Target, immunity protein 74 from Bacteroidota (possibly one domain of it): MKVEYSILTPSTMKIIVDNKKEMYIQGEGTTEPKFYADIDSIKNWEPPYEQEPITENEKKEIISSIEKASKKGKIPIIFD

Starting nanobody (VHH): QVQLVETGGGLVQPGGSLRLSCTASGFTFDFYLMNWVRQAPGKGLEWLSSINSSSFFALYADSVKGRFTISRDNAKNTLYLQMNSLQPDDTAVYFCAKRKRPGRINDYAYWGQGTQVTVSS

The predicted pose of the binder on its target:
Amino acid sequence: MKVEYSILTPSTMKIIVDNKKEMYIQGEGTTEPKFYADIDSIKNWEPPYEQEPITENEKKEIISSIEKASKKGKIPIIFD
Amino acid sequence: QVQLVETGGGLVQPGGSLRLSCTASGFTFDFYLMNWVRQAPGKGLEWLSSINSSSFFALYADSVKGRFTISRDNAKNTLYLQMNSLQPDDTAVYFCAKRKRPGRINDYAYWGQGTQVTVSS
């Protein structure tokens, strides 16, 4: 699984999986700096994949991949 | 039904140590960042520490940094707080808690009944 992300606003993050499926999730950017991503906003893929469920294992892989990648970046991403 | 149950409190002398435990049920514990907070007599809630789902990030209030260590065992749905070098000012009821909104201090959806820690000579 290839996971990419970008912080779009102080409250919104985009996630792309396998260069194909996308989602937008909610969060809270801070001045530390950190971005606290809302785990409960991980719900549905954007069209055309909105009928595909996000499995628990998929959700765990997405979270782990983003948190690890972000630790070396400018803004740590912490799912909350 | 979400439940958080804190244990491990007690009476300890200044400079002593205690290890608190919190067992969780009724939600998927291993997805969520978890927190320790405390309330001293007559005071408001004080955030102490947070740990994310994988334990990759652990955060501490300045008042406890270097003395307290947060950890978790997701297989046991259990959160821990190791408290060393305890002082009378650490006397409080200690709660484990899940935040209502990401990143918001003192904004908790769930917390337990708490466990009393008393530091006295």
């Amino acid at each position: 699984m290839k996971v990419e992300y970008s912080i779009l606003t102080p409250s919104t993050m985009k996630i792309i999986v396998d260069n194909k499926k996308e989602m937008y999730i909610q969060g809270e950017g801070t001045t530390e700096p950190k971005f606290y991503a809302d785990i409960d906003s991980i719900k549905n893929w954007e069209p055309p994949y909105e009928q595909e469920p996000i499995t628990e294992n998929e959700k765990k892989e997405i979270i782990s991949s983003i948190e690890k990648a972000s630790k070396k970046g400018k803004i740590p991403i912490i799912f909350d | 039904q979400v439940q958080l149950v804190e244990t491990g409190g007690g009476l300890v002398q200044p400079g002593g140590s205690l290890r608190l435990s919190c067992t969780a049920s009724g939600f998927t514990f291993d997805f969520y960042l978890m927190n320790w907070v405390r309330q001293a007599p007559g005071k408001g809630l004080e955030w102490l520490s947070s740990i994310n789902s994988s334990s990759f990030f652990a955060l501490y209030a300045d008042s406890v940094k270097g003395r307290f260590t947060i950890s978790r065992d997701n297989a046991k749905n259990t959160l821990y707080l190791q408290m060393n070098s305890l002082q009378p000012d650490d006397t409080a009821v200690y709660f484990c808690a899940k935040r209502k909104r990401p990143g918001r201090i003192n904004d908790y959806a769930y917390w337990g009944q708490g466990t009393q820690v008393t530091v006295s000579s």

The site combined a helical stretch of the target, from Glu56 to Lys71, with Ile39, Asp40 and strands carrying Glu28, Lys34, Tyr36, Ile78 and Asp80. Numbering is sequential along each chain and follows no antibody scheme. Each step made one replacement in the binder and was compared with the best design so far. All structures and effects described here came from computational prediction, and none was measured.

Step 1 was Arg99Tyr in CDR3, where the arginine lay against target Asp80 and formed a salt bridge with it. Predicted affinity went sharply down. The variant could not be placed reliably on the target, so its contacts were unknown, though losing the positive partner for Asp80 was a plausible cause. Arg99 was kept.

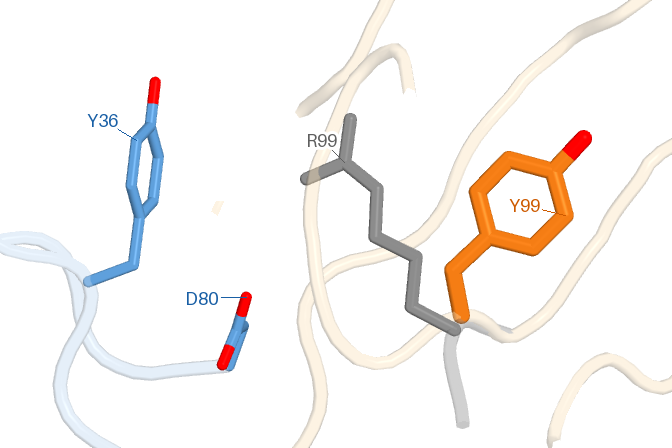
Arg99Tyr beside target Tyr36 and Asp80, with the old side chain gray, the new one orange and target residues blue, as in every close-up. Only one of the repeated predictions is pictured each time, with dashes for its possible hydrogen bonds; some don't hold up in repeat predictions, and the text doesn't count them.

Step 2, Phe56Ile, replaced a CDR2 ring that rested on target Glu67, Lys68 and Lys71. In a word, the predicted result was better. Isoleucine still touched both lysines and added a backbone hydrogen bond to Lys71, suggesting that a smaller hydrophobic group let the loop settle more comfortably against the helix. Ile56 was carried forward.

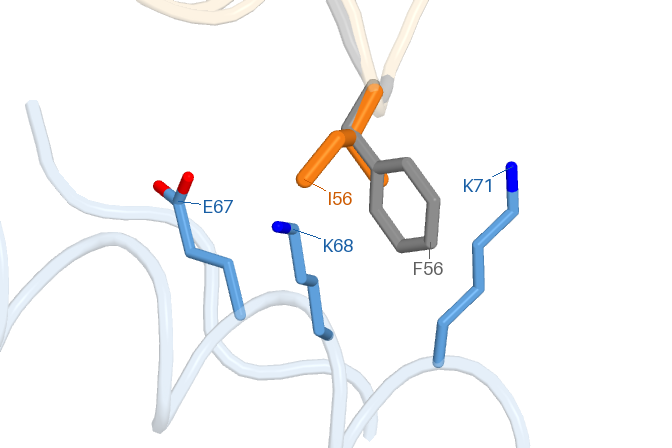
Phe56Ile with target Glu67, Lys68 and Lys71.

In step 3, Gly103Met added a side chain to a CDR3 residue whose backbone hydrogen-bonded to target Asp80. All told, the variant was predicted to bind far more weakly. No dependable arrangement of the complex emerged. The loop may have needed a backbone shape that glycine adopts easily, or lacked room for methionine. Gly103 stayed.

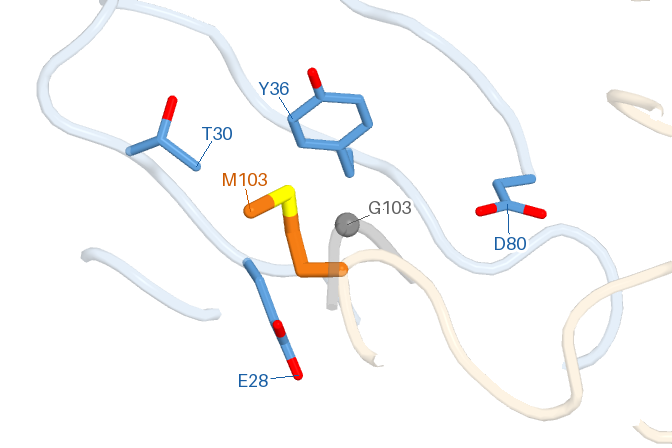
Gly103Met with target Glu28, Thr30, Tyr36 and Asp80.

Step 4 made Phe31Leu in CDR1, where the ring contacted target Glu56, Lys59 and Lys60. Computed affinity went up. Leucine stayed against the lysines and no longer touched Glu56. Lysine offers a hydrocarbon stem below its charged tip, and a compact aliphatic group probably fitted those stems better than a rigid ring. Leu31 joined Ile56 in the best design so far.

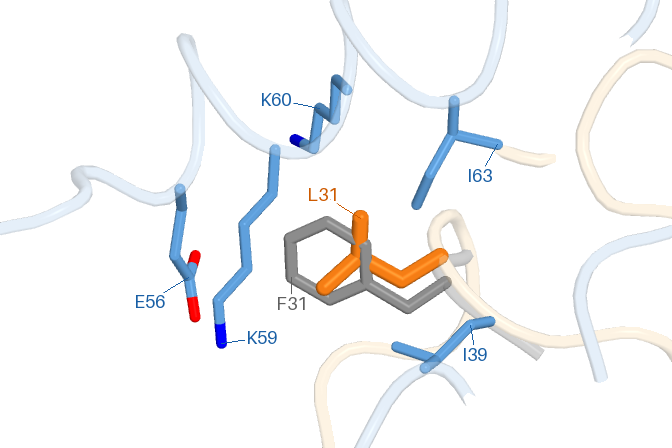
Phe31Leu among target Ile39, Glu56, Lys59, Lys60 and Ile63.

Step 5, Asn52Thr, changed a CDR2 residue that hydrogen-bonded to target Glu67. The one-word verdict on predicted binding was better. Threonine preserved the bond and also nestled against Glu67. Nearby, binder Ser54 gained its own hydrogen bond to that glutamate, and both Ser54 and Ile56 came into contact with target Ser64. The short, branched side chain seemed to seat the whole loop more snugly, and Thr52 was adopted.

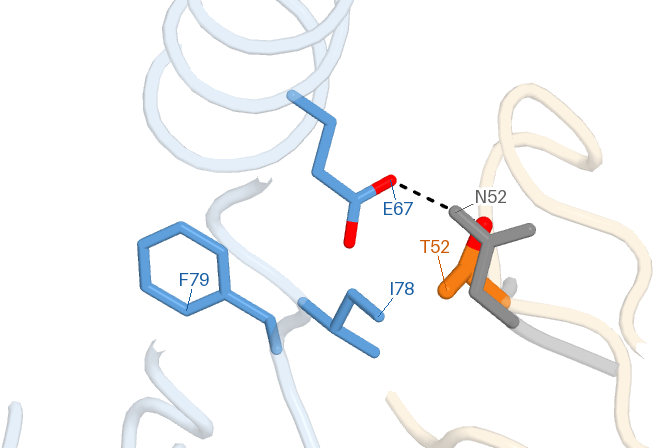
Asn52Thr with target Glu67, Ile78 and Phe79.

Step 6 was Leu33Ile, at a CDR1 position that leaned on target Asp80. Overall, the variant was expected to bind much more weakly. Isoleucine still touched Asp80, so the contacts did not explain the drop. Moving the branch closer to the backbone may have disturbed the local fit. Leu33 was retained.

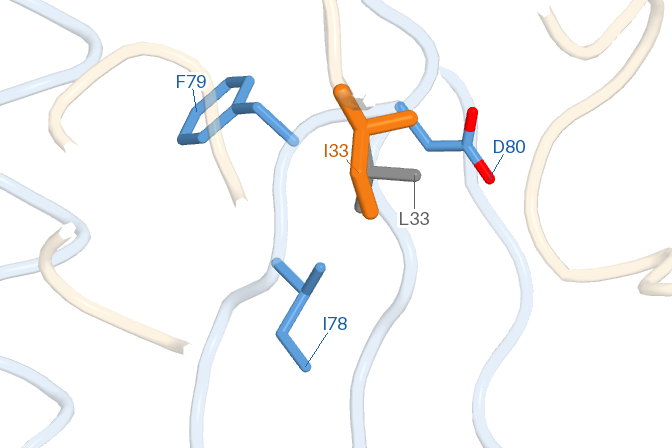
Leu33Ile with target Ile78, Phe79 and Asp80.

In step 7, Tyr32Lys replaced a CDR1 tyrosine that covered target Ile39 and Asp40 and hydrogen-bonded to the latter. Predicted affinity was about flat. Lysine formed a salt bridge with Asp40 but gave up the ring's packing, and the gain and loss may have roughly cancelled. Tyr32 remained.

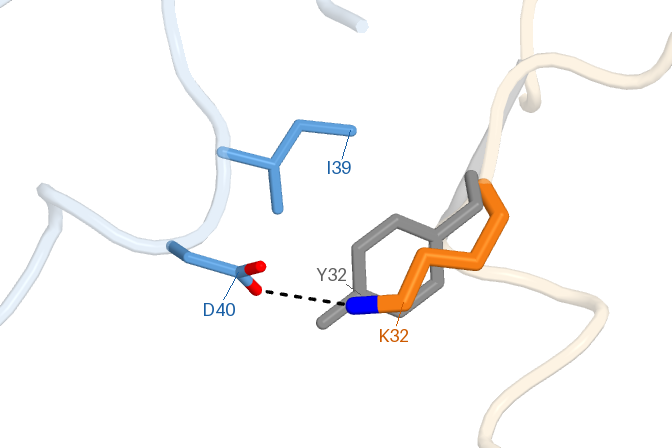
Tyr32Lys with target Ile39 and Asp40.

Step 8, Phe57Tyr, added a hydroxyl to the CDR2 ring that sat against target Glu67, Lys71, Pro76 and Ile78. In short, the prediction was about neutral. Tyrosine kept those contacts and hydrogen-bonded to target Ser70 and the backbone of Lys71. The new bonds perhaps only repaid the cost of taking the hydroxyl out of water. Phe57 was kept.

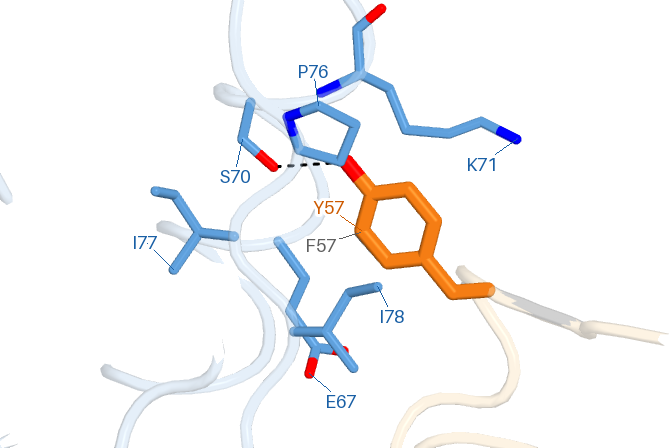
Phe57Tyr among target Glu67, Ser70, Lys71, Pro76, Ile77 and Ile78.

Step 9 made Arg99Ile, putting a branched hydrophobic residue where arginine had touched and charge-paired with target Asp80. All told, modelled binding was weaker. Isoleucine found no lasting contact, and the interface shifted. Binder Lys100 formed a salt bridge with target Asp38, while binder Arg101 formed one with target Glu28 and lay against Tyr36. Binder Ile56, Leu59 and Pro102 parted from target Ser64, Lys34 and Asp38, respectively. The new pairs apparently could not make up for the losses, and Arg99 stayed.

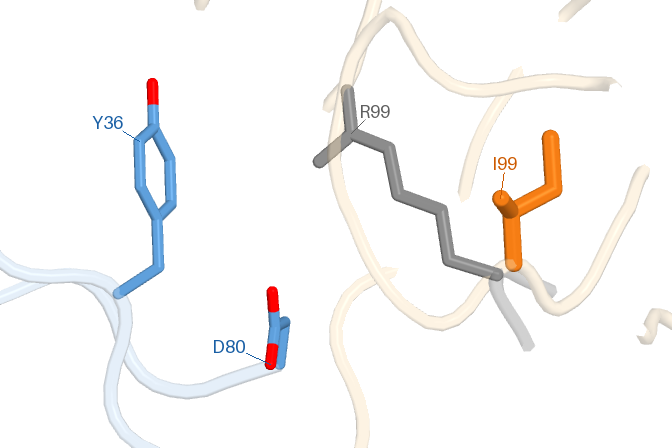
Arg99Ile with target Tyr36 and Asp80.

Step 10, Leu59Trp, enlarged a CDR2 residue that rested against target Lys34. Computed affinity went down. Tryptophan contacted target Ile78 instead, which suggested that the bulky ring could not take leucine's place beside the lysine and gained too little from its new neighbour. Leu59 was retained.

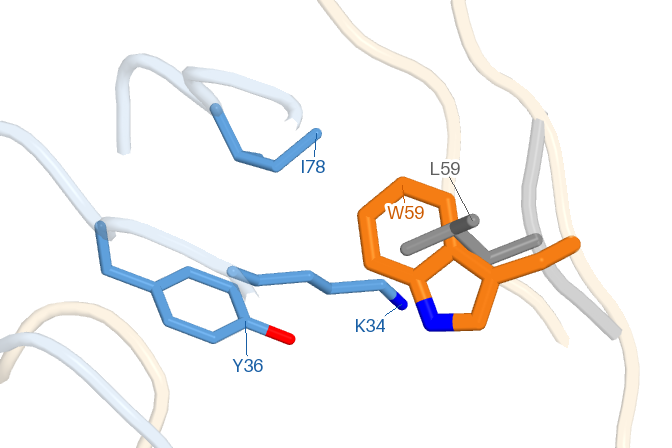
Leu59Trp with target Lys34, Tyr36 and Ile78.

In step 11, Leu31Arg replaced the leucine lying along target Lys59 and Lys60. Put briefly, the predicted result was far worse. Arginine reached target Ile39 and made a salt bridge with Glu56, but its positive charge sat close to that of Lys59. Binder Ser54 and Arg99 also lost their packing against target Ser64 and Asp80, respectively. Repulsion and a poorer fit probably outweighed the new salt bridge, and Leu31 remained.

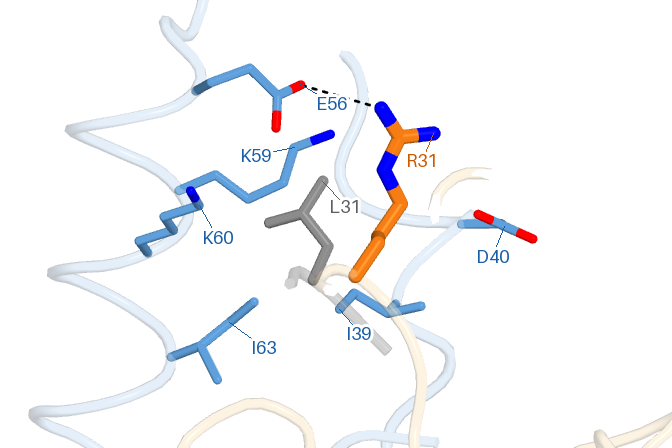
Leu31Arg among target Ile39, Asp40, Glu56, Lys59, Lys60 and Ile63.

Step 12, Arg99Asp, reversed the charge of the residue salt-bridged to target Asp80. On balance, the variant was predicted to bind far more weakly. Aspartate only grazed Asp80. Binder Arg101 picked up contacts with target Glu28, Tyr36 and Asp80, but binder Leu59 left target Lys34, and binder Pro102 left target Asp38 and Asp80. Together with the tyrosine and isoleucine variants, this pointed to a need for a long, positive side chain opposite the target's carboxylate. Arg99 was kept.

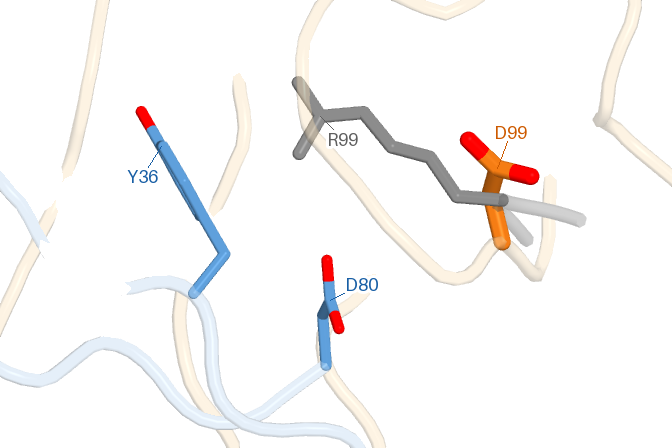
Arg99Asp with target Tyr36 and Asp80.

Step 13 was Thr52Val, exchanging a hydroxyl for a methyl on the residue that touched and hydrogen-bonded to target Glu67. Predicted affinity fell. Valine kept the packing without the bond, and binder Ile56 lost contact with target Ser64. Because the two side chains have nearly the same shape, the comparison implied that the hydrogen bond itself mattered. Thr52 stayed.

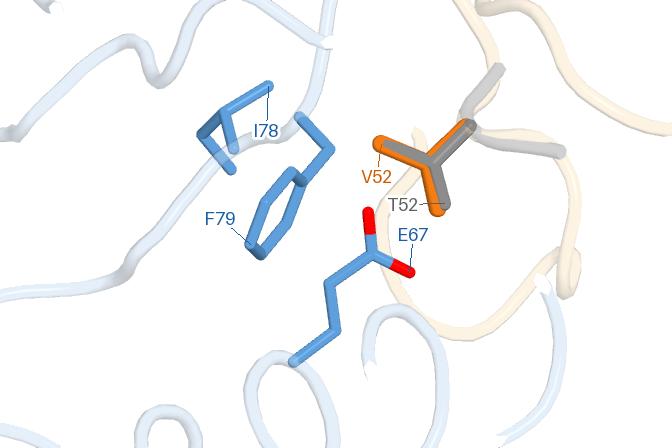
Thr52Val with target Glu67, Ile78 and Phe79.

In step 14, Pro102Asp replaced a CDR3 proline nestled against target Tyr36, Asp38 and Asp80. In a word, modelled binding was worse. Aspartate touched and hydrogen-bonded to Tyr36 but came near the like charge of target Glu32. Binder Arg99 lost its packing with Asp80, binder Gly103 lost its backbone bond to the same residue, and binder Leu59 left target Lys34. Both repulsion and the loss of proline's rigidity could have contributed. Pro102 was retained.

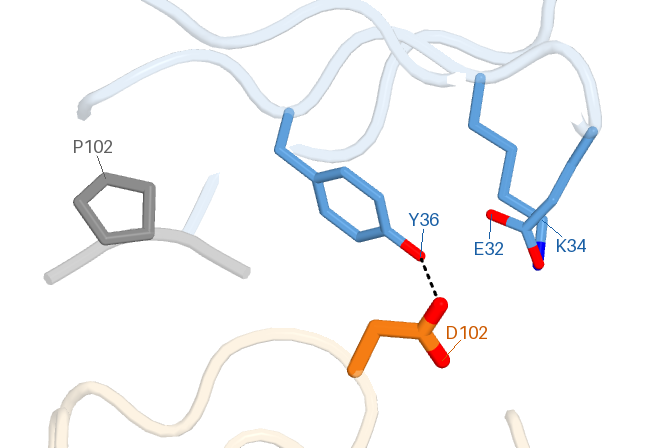
Pro102Asp with target Glu32, Lys34 and Tyr36, the old binder laid onto the new pose.

Step 15, Leu31Glu, put an acid where leucine had contacted target Lys59 and Lys60. All told, the variant was expected to bind much more weakly. Its position on the target was too uncertain to assign contacts. Although the lysines might seem to invite an acid, target Glu56 was also close, and the results with both charges suggested a spot better suited to nonpolar packing. Leu31 remained.

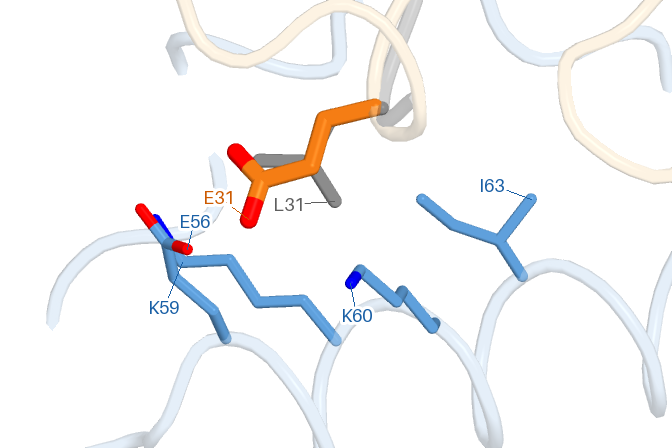
Leu31Glu with target Glu56, Lys59, Lys60 and Ile63, the variant laid onto the earlier design's pose.

Step 16, Leu33Gly, removed the CDR1 side chain that pressed against target Asp80. Computed affinity went steeply down. Glycine hardly reached Asp80, binder Gly103 lost its backbone bond to that residue, and binder Leu59 lost contact with target Lys34. Alongside the isoleucine variant, this suggested that both the bulk and the shape of leucine supported the surrounding interface. Leu33 was kept.

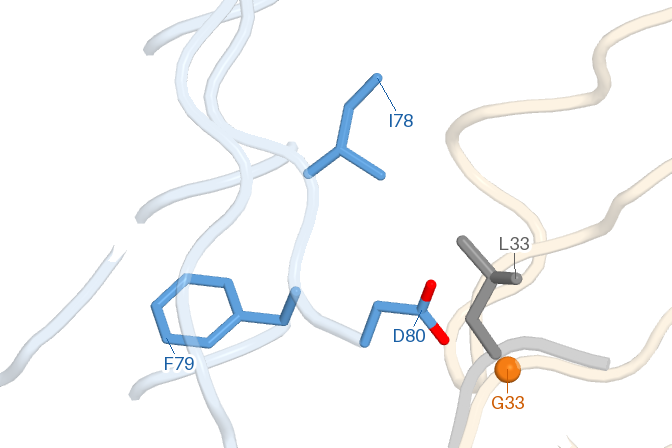
Leu33Gly with target Ile78, Phe79 and Asp80.

The best design overall combined Phe31Leu, Asn52Thr and Phe56Ile. It ranked far above the start in predicted binding, and its interface was modelled with confidence.

Final nanobody: QVQLVETGGGLVQPGGSLRLSCTASGFTFDLYLMNWVRQAPGKGLEWLSSITSSSIFALYADSVKGRFTISRDNAKNTLYLQMNSLQPDDTAVYFCAKRKRPGRINDYAYWGQGTQVTVSS

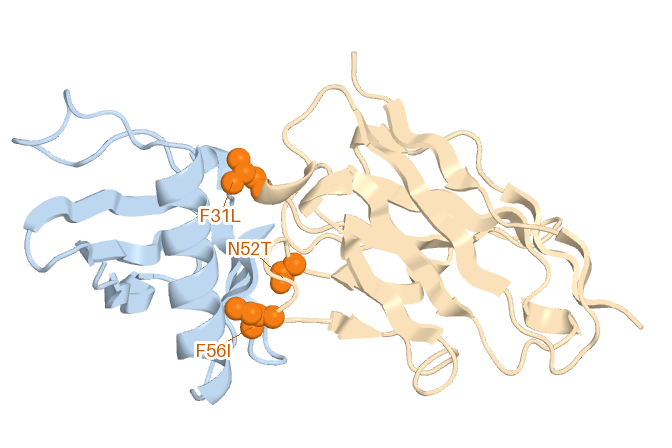
The whole final complex, with the target pale blue, the binder pale orange and the side chains that differ from the start as orange spheres.

Along the target's helix, the predictions favored medium-sized aliphatic side chains against the lysines, namely binder Leu31 and Ile56, and a small hydrogen-bond donor, binder Thr52, facing target Glu67. Around target Asp80 they favored keeping binder Leu33 for shape, Arg99 for positive charge, Pro102 for packing and Gly103 for its backbone bond. Leucine was preferred at binder position 59, beside target Lys34. Binder Asp30 and Arg104 made salt bridges with target Lys60 and Glu28, respectively, but were never varied.

There was some latitude at binder position 32, which accepted tyrosine or lysine, and at 57, which accepted phenylalanine or tyrosine. Elsewhere in the binder, the predictions argued against either charge at 31, isoleucine or glycine at 33, losing the hydrogen-bond donor at 52, a bulky ring at 59, a neutral or acidic residue at 99, an acid at 102 and a long side chain at 103.